# Substitutions in a nanobody against a Streptomyces NIPSNAP domain protein

The target is a NIPSNAP domain-containing protein from Streptomyces, and the sequence used here may cover just one domain. The site is a mostly helical surface, rich in alanine and bordered by strand and loop residues.

Target sequence: MYLVHVHLRAHPRGHALPDWTAAAVAGRGAEFTGFEHVSVHRNPASGPTVGIFLRARSLEEAEAAAERLWRRSCSAHPSLRDWEFRSAEVPLIALEYHPWLAE

Starting nanobody (VHH): EVQLVESGGGQVETGGSLRLSCQASGSTSSIFTMAWFRQRPGKEREFVATIIVRNGRTTYGSSVKGRFTISRDNAKSTVYLQMNSLKPEDTAVYYCYADLKYGESWGQGTQVTVSS

Folding the sequences together gives this model.
């Protein structure tokens, strides 16, 4: 099980991600083998983070899958493109229980 | 294009129950996820519950987990929200949401009022 952080740039006008973002990502995620869960951490000032929980064969595969899932969500919901993709990274604390798993 | 119509709202006493329905019509094969959101007076709209069409998986907001249940009628594009142990804090307009192949759709909302 990998937790991948999809780091996004802050919205140009400071808006938070839409409240439906997690639901939309989860819908697309169901098409991905190994997808388990998604959570959204809103931070309008520094940029939000989308946590994607995936079973994958490797860290690199998990990061690539998370980026693809985010891109498909943006294709379905063009307004999400206002939060520019920065990176998809497994954090150094991946062995600890992450707060996003509690939700 | 998908249209969503909510029903089942109303007034109920604290501790009571209500069941909301959301009927989807139109291009319903394009629906990936259905969900309920709510907006309390003076507050931002907040997530209540979601159900993924493909696999039936459900997720709940922390304030309603254990009290509310989202379900879907397999024969129809209809979702339900069973609301138990209602509290005054649950008073809100409840909105049905559908995540579509392209874009999203919202119902117009149904009022739920929980009296002391």
């Amino acid at each position: 099980m990998y937790l991948v952080h999809v780091h996004l740039r802050a919205h140009p006008r400071g808006h938070a991600l839409p409240d439906w973002t997690a639901a939309a990502v989860a819908g697309r995620g169901a098409e991905f083998t190994g997808f388990e869960h998604v959570s959204v951490h809103r931070n309008p000032a520094s940029g939000p983070t989308v946590g994607i929980f995936l079973r994958a064969r490797s860290l690199e595969e998990a990061e690539a899958a998370a980026e693809r899932l985010w891109r498909r969500s943006c294709s379905a919901h063009p307004s999400l493109r206002d939060w520019e993709f920065r990176s998809a990274e497994v954090p150094l604390i991946a062995l600890e229980y992450h707060p996003w798993l509690a939700e | 294009e998908v249209q969503l119509v909510e029903s089942g709202g109303g007034q109920v006493e604290t501790g009571g129950s209500l069941r909301l329905s959301c009927q989807a019509s139109g291009s319903t094969s394009s629906i990936f996820t259905m969900a309920w959101f709510r907006q309390r007076p003076g507050k931002e709209r907040e997530f209540v519950a979601t159900i993924i069409v493909r696999n039936g998986r459900t997720t709940y907001g922390s304030s309603v987990k254990g009290r509310f249940t989202i379900s879907r009628d397999n024969a129809k594009s209809t979702v339900y929200l069973q609301m138990n142990s209602l509290k005054p804090e649950d008073t809100a307009v409840y909105y049905c949401y559908a995540d579509l192949k392209y874009g999203e759709s919202w119902g117009q909302g149904t009022q739920v009022t929980v009296s002391s």

Nothing here is measured experimentally: structures and binding effects alike are computed predictions. Residues are numbered sequentially along each chain, without an antibody numbering scheme.

On the target, Ala22, Ala23, Ala24, Ala26 and Gly27 form a helical patch whose small side chains leave the backbone accessible. Asp19 and Trp20 lie at one end and Arg28, Ala30 and Glu31 at the other, with Glu36, Ala76 and His77 alongside.

The binder's CDR1 and CDR2 loops lie against this helix, while CDR3 reaches target Trp20, Arg28, Ala76 and His77. Framework residues also take part: binder Phe37 and Trp106 touch target Trp20, and binder Arg45 forms a salt bridge with target Asp19.

Every substitution is in the binder. Each mutant is built from and compared with the reference, meaning the best design so far.

## p.Ile52Leu

In silico, p.Ile52Leu should sharply lower affinity for the target. Binder Ile52, in CDR2, rests against target Ala26, whereas the mutant cannot be placed reliably on the target. Leucine has the same size but branches farther from the backbone, so shape may matter here as well as hydrophobicity. The starting design remains the reference.

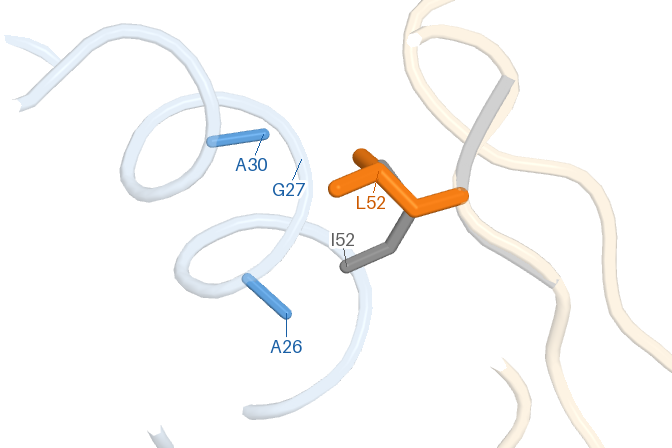
Binder p.Ile52Leu is laid onto the reference pose, with the old side chain gray, the new one orange and target Ala26, Gly27 and Ala30 blue. Dashes in these pictures mark polar contacts in a single prediction; the text follows the consensus of the predictions, so the two can differ.

## p.Lys101Gln

According to the structural model, p.Lys101Gln increases binding to the target. This CDR3 position hydrogen-bonds to target Arg28 through its backbone both before and after, so the contacts do not explain the gain. Removing a positive charge near the arginine may ease repulsion. The mutant becomes the reference.

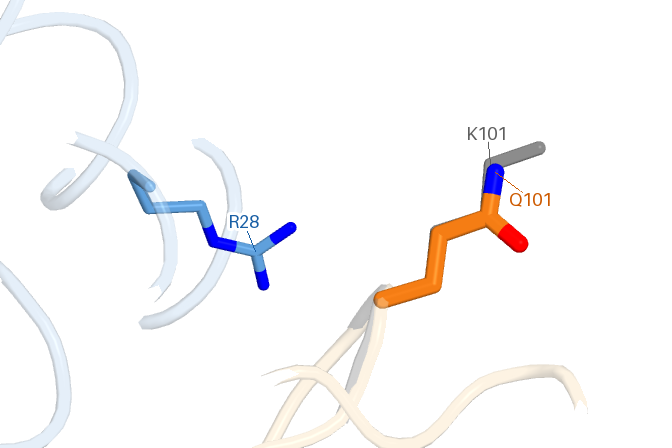
Binder p.Lys101Gln is shown beside target Arg28.

## p.Thr33Val

Variant p.Thr33Val is predicted to bind about as well as the reference. In CDR1, binder Thr33 hydrogen-bonds to the backbone of target Ala23 and Gly27. Valine, similar in shape but lacking the hydroxyl, keeps only the packing against Ala23, and binder Arg54 also loses touch with target Glu31. Fit may count for more here than the hydrogen bonds. The reference keeps Thr33.

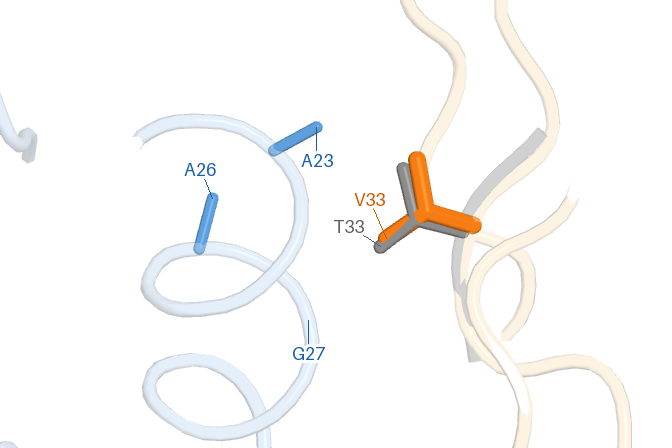
Binder p.Thr33Val is shown with target Ala23, Ala26 and Gly27.

## p.Tyr102Pro

After p.Tyr102Pro, the binder is expected to bind far more loosely. Its CDR3 residue Tyr102 lies against target Ala76 and Pro78, and no convincing complex emerges with proline. Proline restricts the backbone and removes an amide hydrogen, which could distort a stretch that binds largely through its main chain. The substitution is dropped.

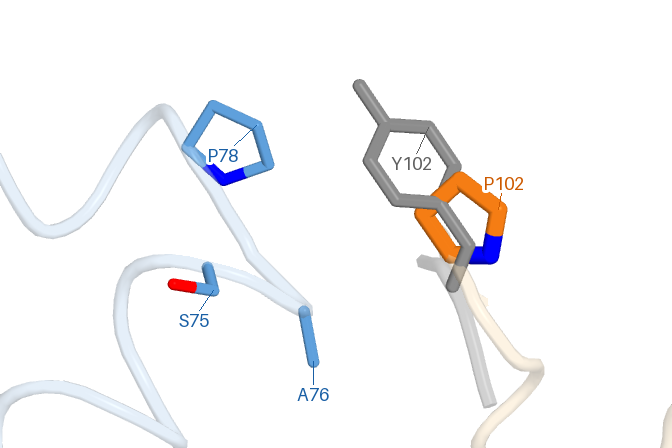
Binder p.Tyr102Pro appears near target Ser75, Ala76 and Pro78.

## p.Gly103Leu

With p.Gly103Leu, the prediction is a much poorer binder than the reference. Binder Gly103 makes a backbone-to-backbone hydrogen bond with target Ala76, while the mutant's placement is uncertain. Such a close approach may leave no room for a side chain, or CDR3 may need backbone angles that favor glycine. Gly103 stays.

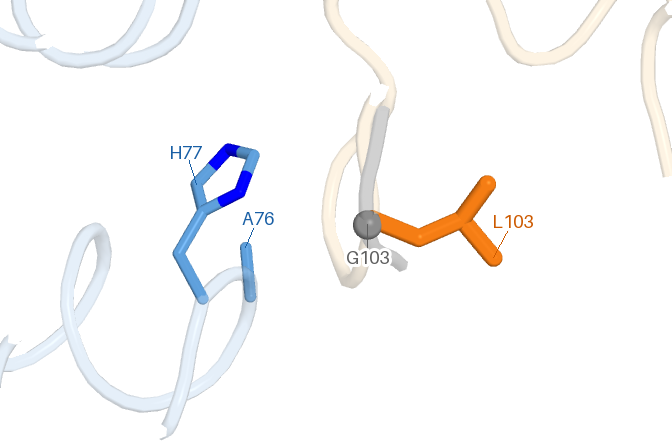
Binder p.Gly103Leu is overlaid on the reference pose beside target Ala76 and His77.

## p.Phe32Ile

In silico, p.Phe32Ile should leave affinity about the same. Binder Phe32, in CDR1, spans target Gly27, Arg28 and Glu31, but the smaller isoleucine reaches only Gly27. Binder Thr33 loses its hydrogen bonds and packing on the helix, while binder Ile52 gains contact with target Gly27. An aromatic ring seems dispensable here, but the reference is unchanged.

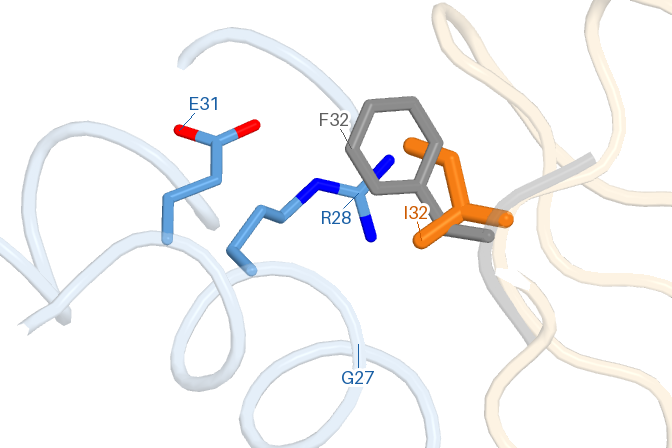
Binder p.Phe32Ile faces target Gly27, Arg28 and Glu31.

## p.Gly103Arg

According to the structural model, p.Gly103Arg greatly decreases binding. Where binder Gly103 bonds to the backbone of target Ala76, arginine yields no dependable arrangement. Since a charged side chain fares as poorly as a hydrophobic one, the loss of glycine itself is the likelier cause. The mutant is set aside.

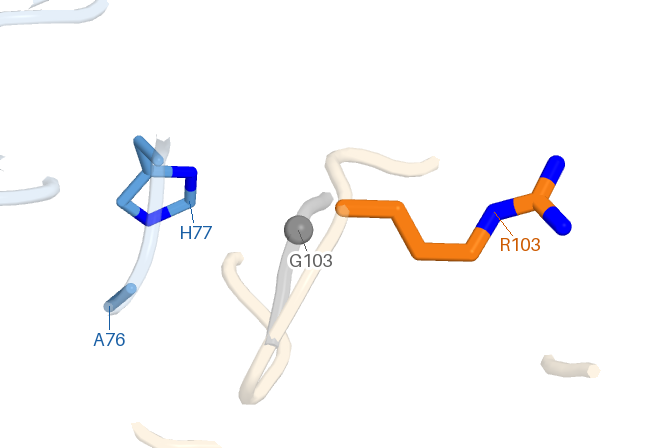
Binder p.Gly103Arg is shown with target Ala76 and His77.

## p.Tyr97Ser

Variant p.Tyr97Ser is modelled as a severely compromised binder. At the base of CDR3, binder Tyr97 leans on target Trp20, and with serine the binding mode is unresolved. A short polar side chain probably cannot replace the broad surface that a ring offers tryptophan. Tyr97 is retained.

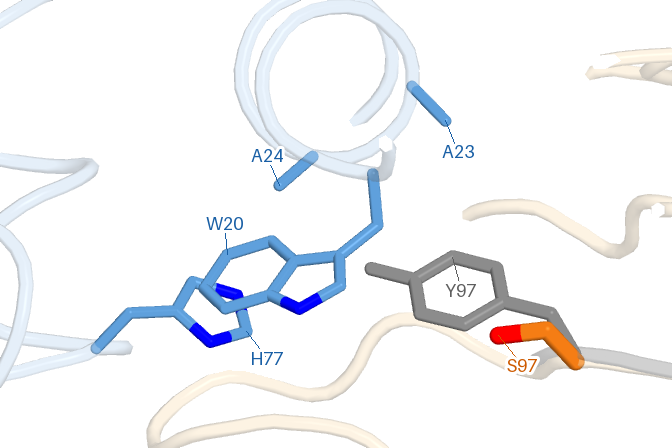
Binder p.Tyr97Ser is laid onto the reference pose near target Trp20, Ala23, Ala24 and His77.

## p.Phe32Met and p.Ile52Asn

After p.Phe32Met and p.Ile52Asn, binding is predicted to be much looser. In the reference, binder Phe32 covers target Gly27, Arg28 and Glu31, and binder Ile52 meets target Ala26. The mutant has no trustworthy placement. Its result fits the earlier sensitivity of position 52, although the two effects cannot be separated. Neither substitution is kept.

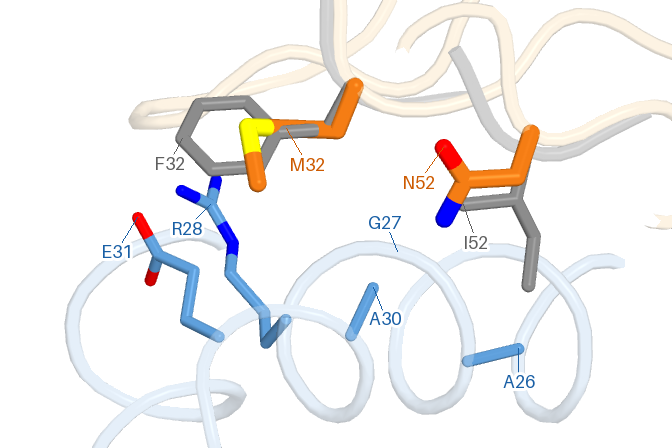
Binder p.Phe32Met and p.Ile52Asn are overlaid on the reference pose with target Ala26, Gly27, Arg28, Ala30 and Glu31.

## p.Thr50Tyr

Placing p.Thr50Tyr in the binder is expected to give better binding than the reference. Binder Thr50, in CDR2, only grazes target Ala23, whereas tyrosine lies across Ala22, Ala23 and Ala26. Alanines project very little, so a large, flat side chain plausibly fills space that threonine leaves open and buries their methyl groups. This mutant, carrying Tyr50 and Gln101, becomes the reference.

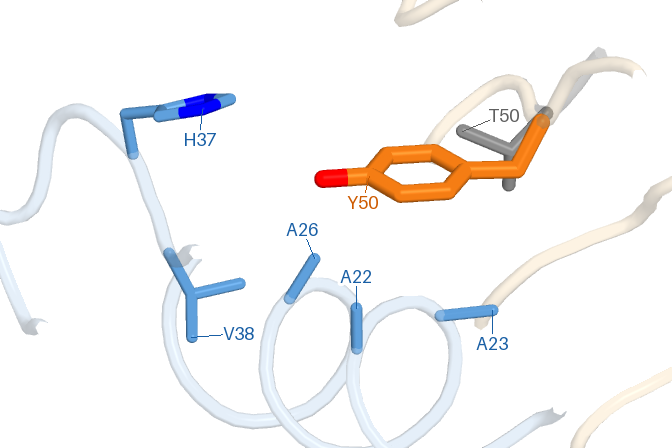
Binder p.Thr50Tyr is shown with target Ala22, Ala23, Ala26, His37 and Val38.

## p.Tyr50Ile and p.Gly103Asn

In silico, p.Tyr50Ile with p.Gly103Asn should lower affinity steeply. The pair removes both the ring covering target Ala22, Ala23 and Ala26 and the glycine bonded to target Ala76, and no reliable complex results. Earlier mutants suggest that either change could do harm. The reference stands.

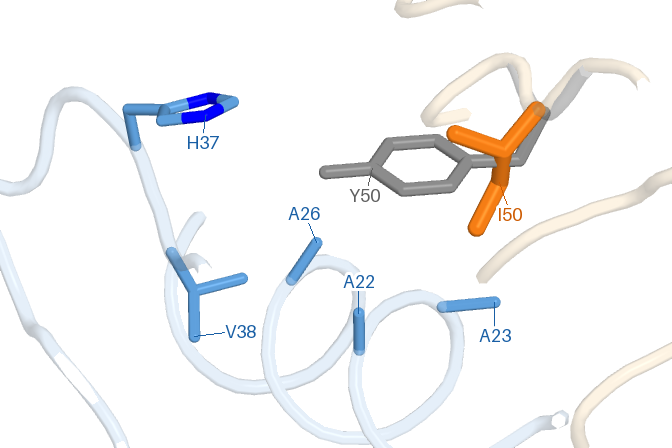
Binder p.Tyr50Ile is laid onto the reference pose beside target Ala22, Ala23 and Ala26.

## p.Thr33Tyr and p.Tyr50Ala

According to the structural model, p.Thr33Tyr with p.Tyr50Ala strongly decreases binding. Binder Tyr33 touches target Ala23 and Ala24 without threonine's hydrogen bonds, and binder Ala50 scarcely reaches target Ala23.

The whole nanobody shifts. Its Phe47 gains contact with target Asp19 and Trp20, and its Ile52 with target Gly27. However, its Phe37 and Arg45 let go of target Asp19, and its Tyr97 leaves target Trp20. A ring at position 33 apparently cannot stand in for one at 50, and both substitutions are discarded.

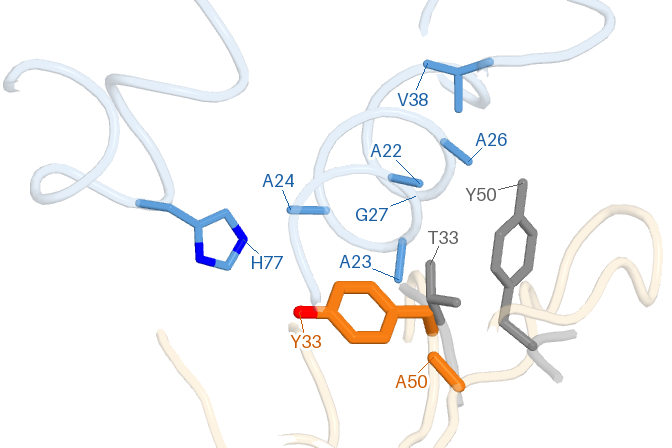
Binder p.Thr33Tyr and p.Tyr50Ala appear with target Ala22, Ala23, Ala24, Ala26 and Gly27.

## p.Arg54Leu and p.Asp99Glu

The variant with p.Arg54Leu and p.Asp99Glu is computed to bind much like the reference. In CDR2, Leu54 gives up arginine's hydrogen bond to the backbone of target Ala30 but rests against Ala30 and Glu31. In CDR3, Glu99 preserves aspartate's contact with target Ala24, salt bridge to Arg28 and hydrogen bond to His77, and adds packing against that histidine. Keeping the carboxylate may explain the tolerance. Neither change is carried forward.

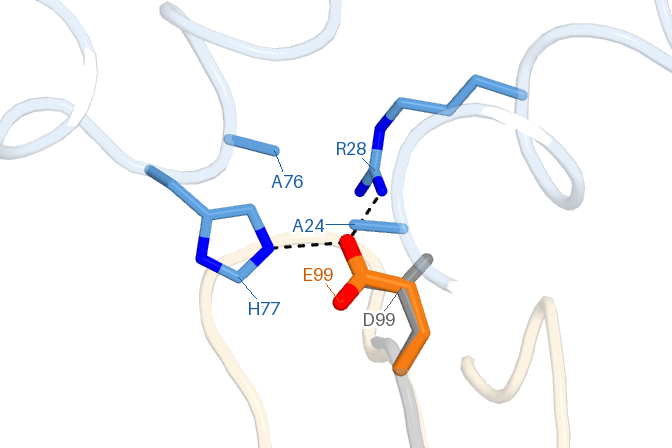
Binder p.Asp99Glu sits among target Ala24, Arg28, Ala76 and His77.

## p.Phe32Ile and p.Tyr97His

After p.Phe32Ile and p.Tyr97His, the binder is expected to bind about as before. Its Ile32 again reaches only target Gly27, and its His97 maintains contact with target Trp20. Binder Ile52 and Arg57 gain packing on target Gly27 and Glu36, respectively, while hydrogen bonds from binder Thr33 to target Gly27 and binder Gln101 to target Arg28 disappear. The contrast with serine suggests that position 97 needs a ring. The reference does not change.

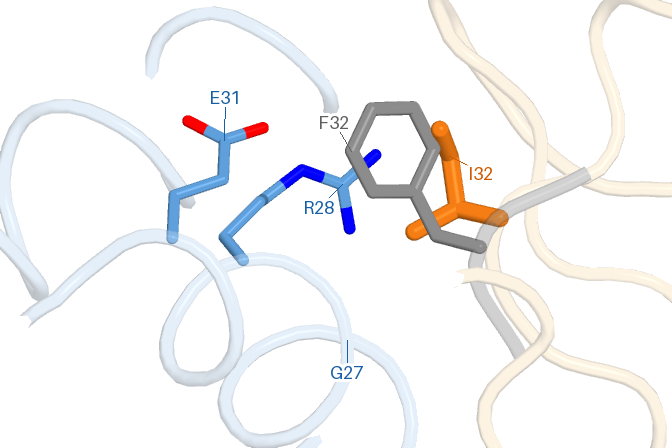
Binder p.Phe32Ile is shown beside target Gly27, Arg28 and Glu31.

## p.Phe32Leu and p.Tyr102Ile

With p.Phe32Leu and p.Tyr102Ile, the prediction is a better binder than the reference. Binder Leu32 keeps contact with target Gly27 and Arg28 but loses Glu31. In this reference, binder Tyr102 only brushes target Arg28, Ser75 and Ala76, and isoleucine does likewise. The contacts offer no clear reason for the gain, and neither substitution can be credited alone. Both join the new reference.

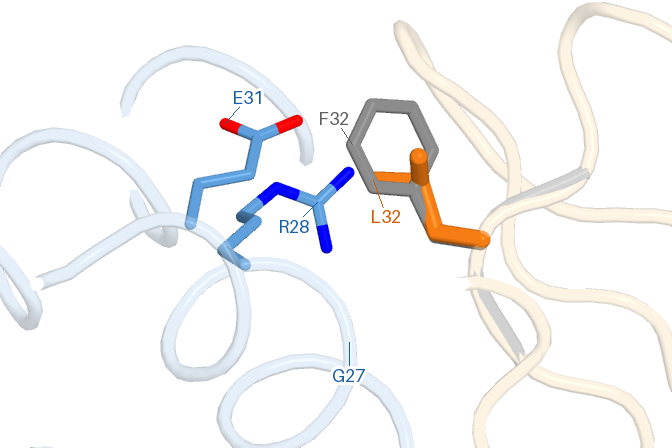
Binder p.Phe32Leu is shown against target Gly27, Arg28 and Glu31.

## p.Asp99Ser and p.Leu100Phe

In silico, p.Asp99Ser with p.Leu100Phe should lower affinity. Binder Ser99 still touches target Ala24 but lacks the salt bridge to Arg28 and the hydrogen bond to His77. Next along CDR3, Phe100 loses the backbone hydrogen bond to target Arg28. Binder Gln101 gains a hydrogen bond to that arginine, and binder Arg54 parts from target Glu31. The missing carboxylate is a plausible cause, though it is not tested alone. The pair is dropped.

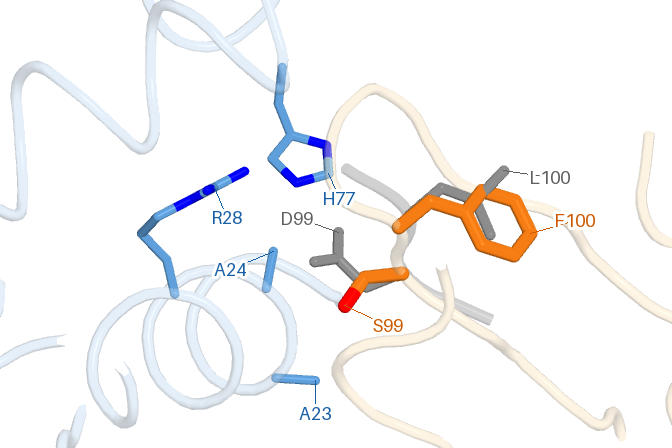
Binder p.Asp99Ser and p.Leu100Phe appear with target Ala23, Ala24, Arg28 and His77.

## p.Tyr50Ala and p.Arg54Leu

According to the structural model, p.Tyr50Ala with p.Arg54Leu greatly decreases binding. Binder Ala50 makes no lasting contact with the alanine patch, while binder Leu54 meets target Ala30 and Glu31 as arginine does. Binder Thr33 loses its packing on target Ala23, and a salt bridge appears between binder Glu44 and target Arg42. Uncovering the patch seems the likelier cause of the decline. The reference is retained.

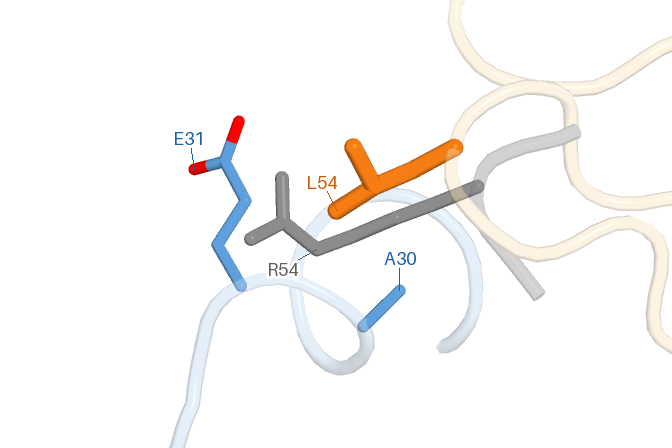
Binder p.Arg54Leu is shown with target Ala30 and Glu31.

## p.Arg54Leu

Variant p.Arg54Leu is predicted to be a binder roughly equivalent to the reference. Either side chain lies against target Ala30 and Glu31, so the positive charge seems unnecessary. This also points to p.Tyr50Ala as the damaging change in the preceding pair. The reference keeps Arg54.

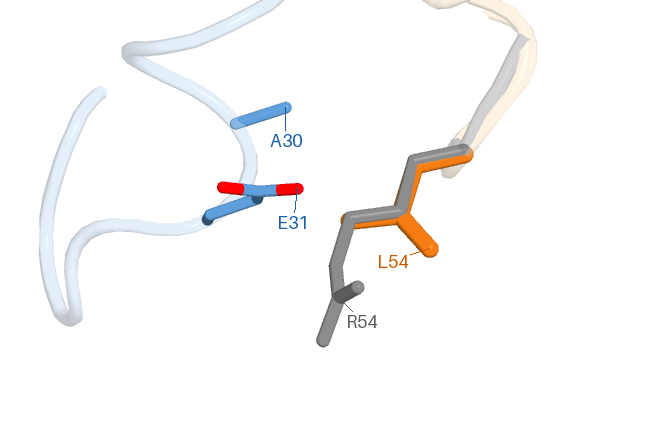
Binder p.Arg54Leu lies beside target Ala30 and Glu31.

## The resulting design

The best design carries p.Phe32Leu, p.Thr50Tyr, p.Lys101Gln and p.Tyr102Ile. It is predicted to bind far better than the starting nanobody, and its interface is modelled with confidence.

Final sequence: EVQLVESGGGQVETGGSLRLSCQASGSTSSILTMAWFRQRPGKEREFVAYIIVRNGRTTYGSSVKGRFTISRDNAKSTVYLQMNSLKPEDTAVYYCYADLQIGESWGQGTQVTVSS

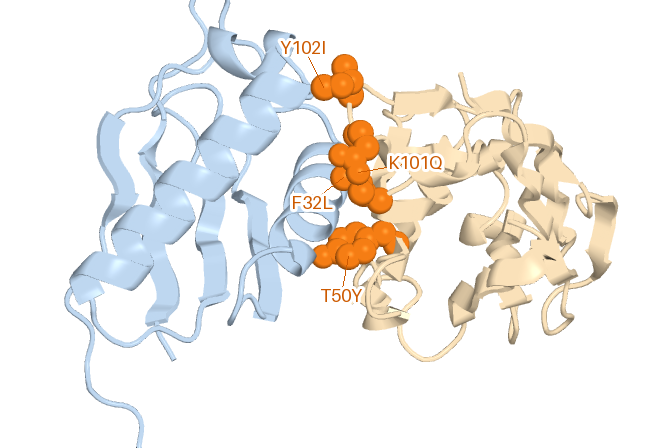
The final complex shows the target in pale blue and the binder in pale orange, with side chains that differ from the start as orange spheres.

## What this target wants from a binder

The predictions favor close hydrophobic cover of the target's alanine-rich helix: tyrosine at binder position 50, isoleucine at 52 and a compact threonine or valine at 33. Against target Trp20, they favor a ring at binder position 97, with histidine tolerated in the pair tested. Binder Phe37, Arg45, Arg57, Glu104 and Trp106 also carry the modelled interface, but their preferences are untested.

Around target Arg28 and His77, the predictions favor an acidic side chain at binder position 99 and neutral glutamine over lysine at 101. Glycine at binder position 103 appears to allow backbone pairing with target Ala76. Binder Leu32 and Ile102 are favored together, while position 54 accepts arginine or leucine.

The changes to avoid in the binder, on these predictions, are shrinking Tyr50, replacing Ile52 even with leucine, removing the ring at 97, placing proline at 102 and adding a side chain at 103.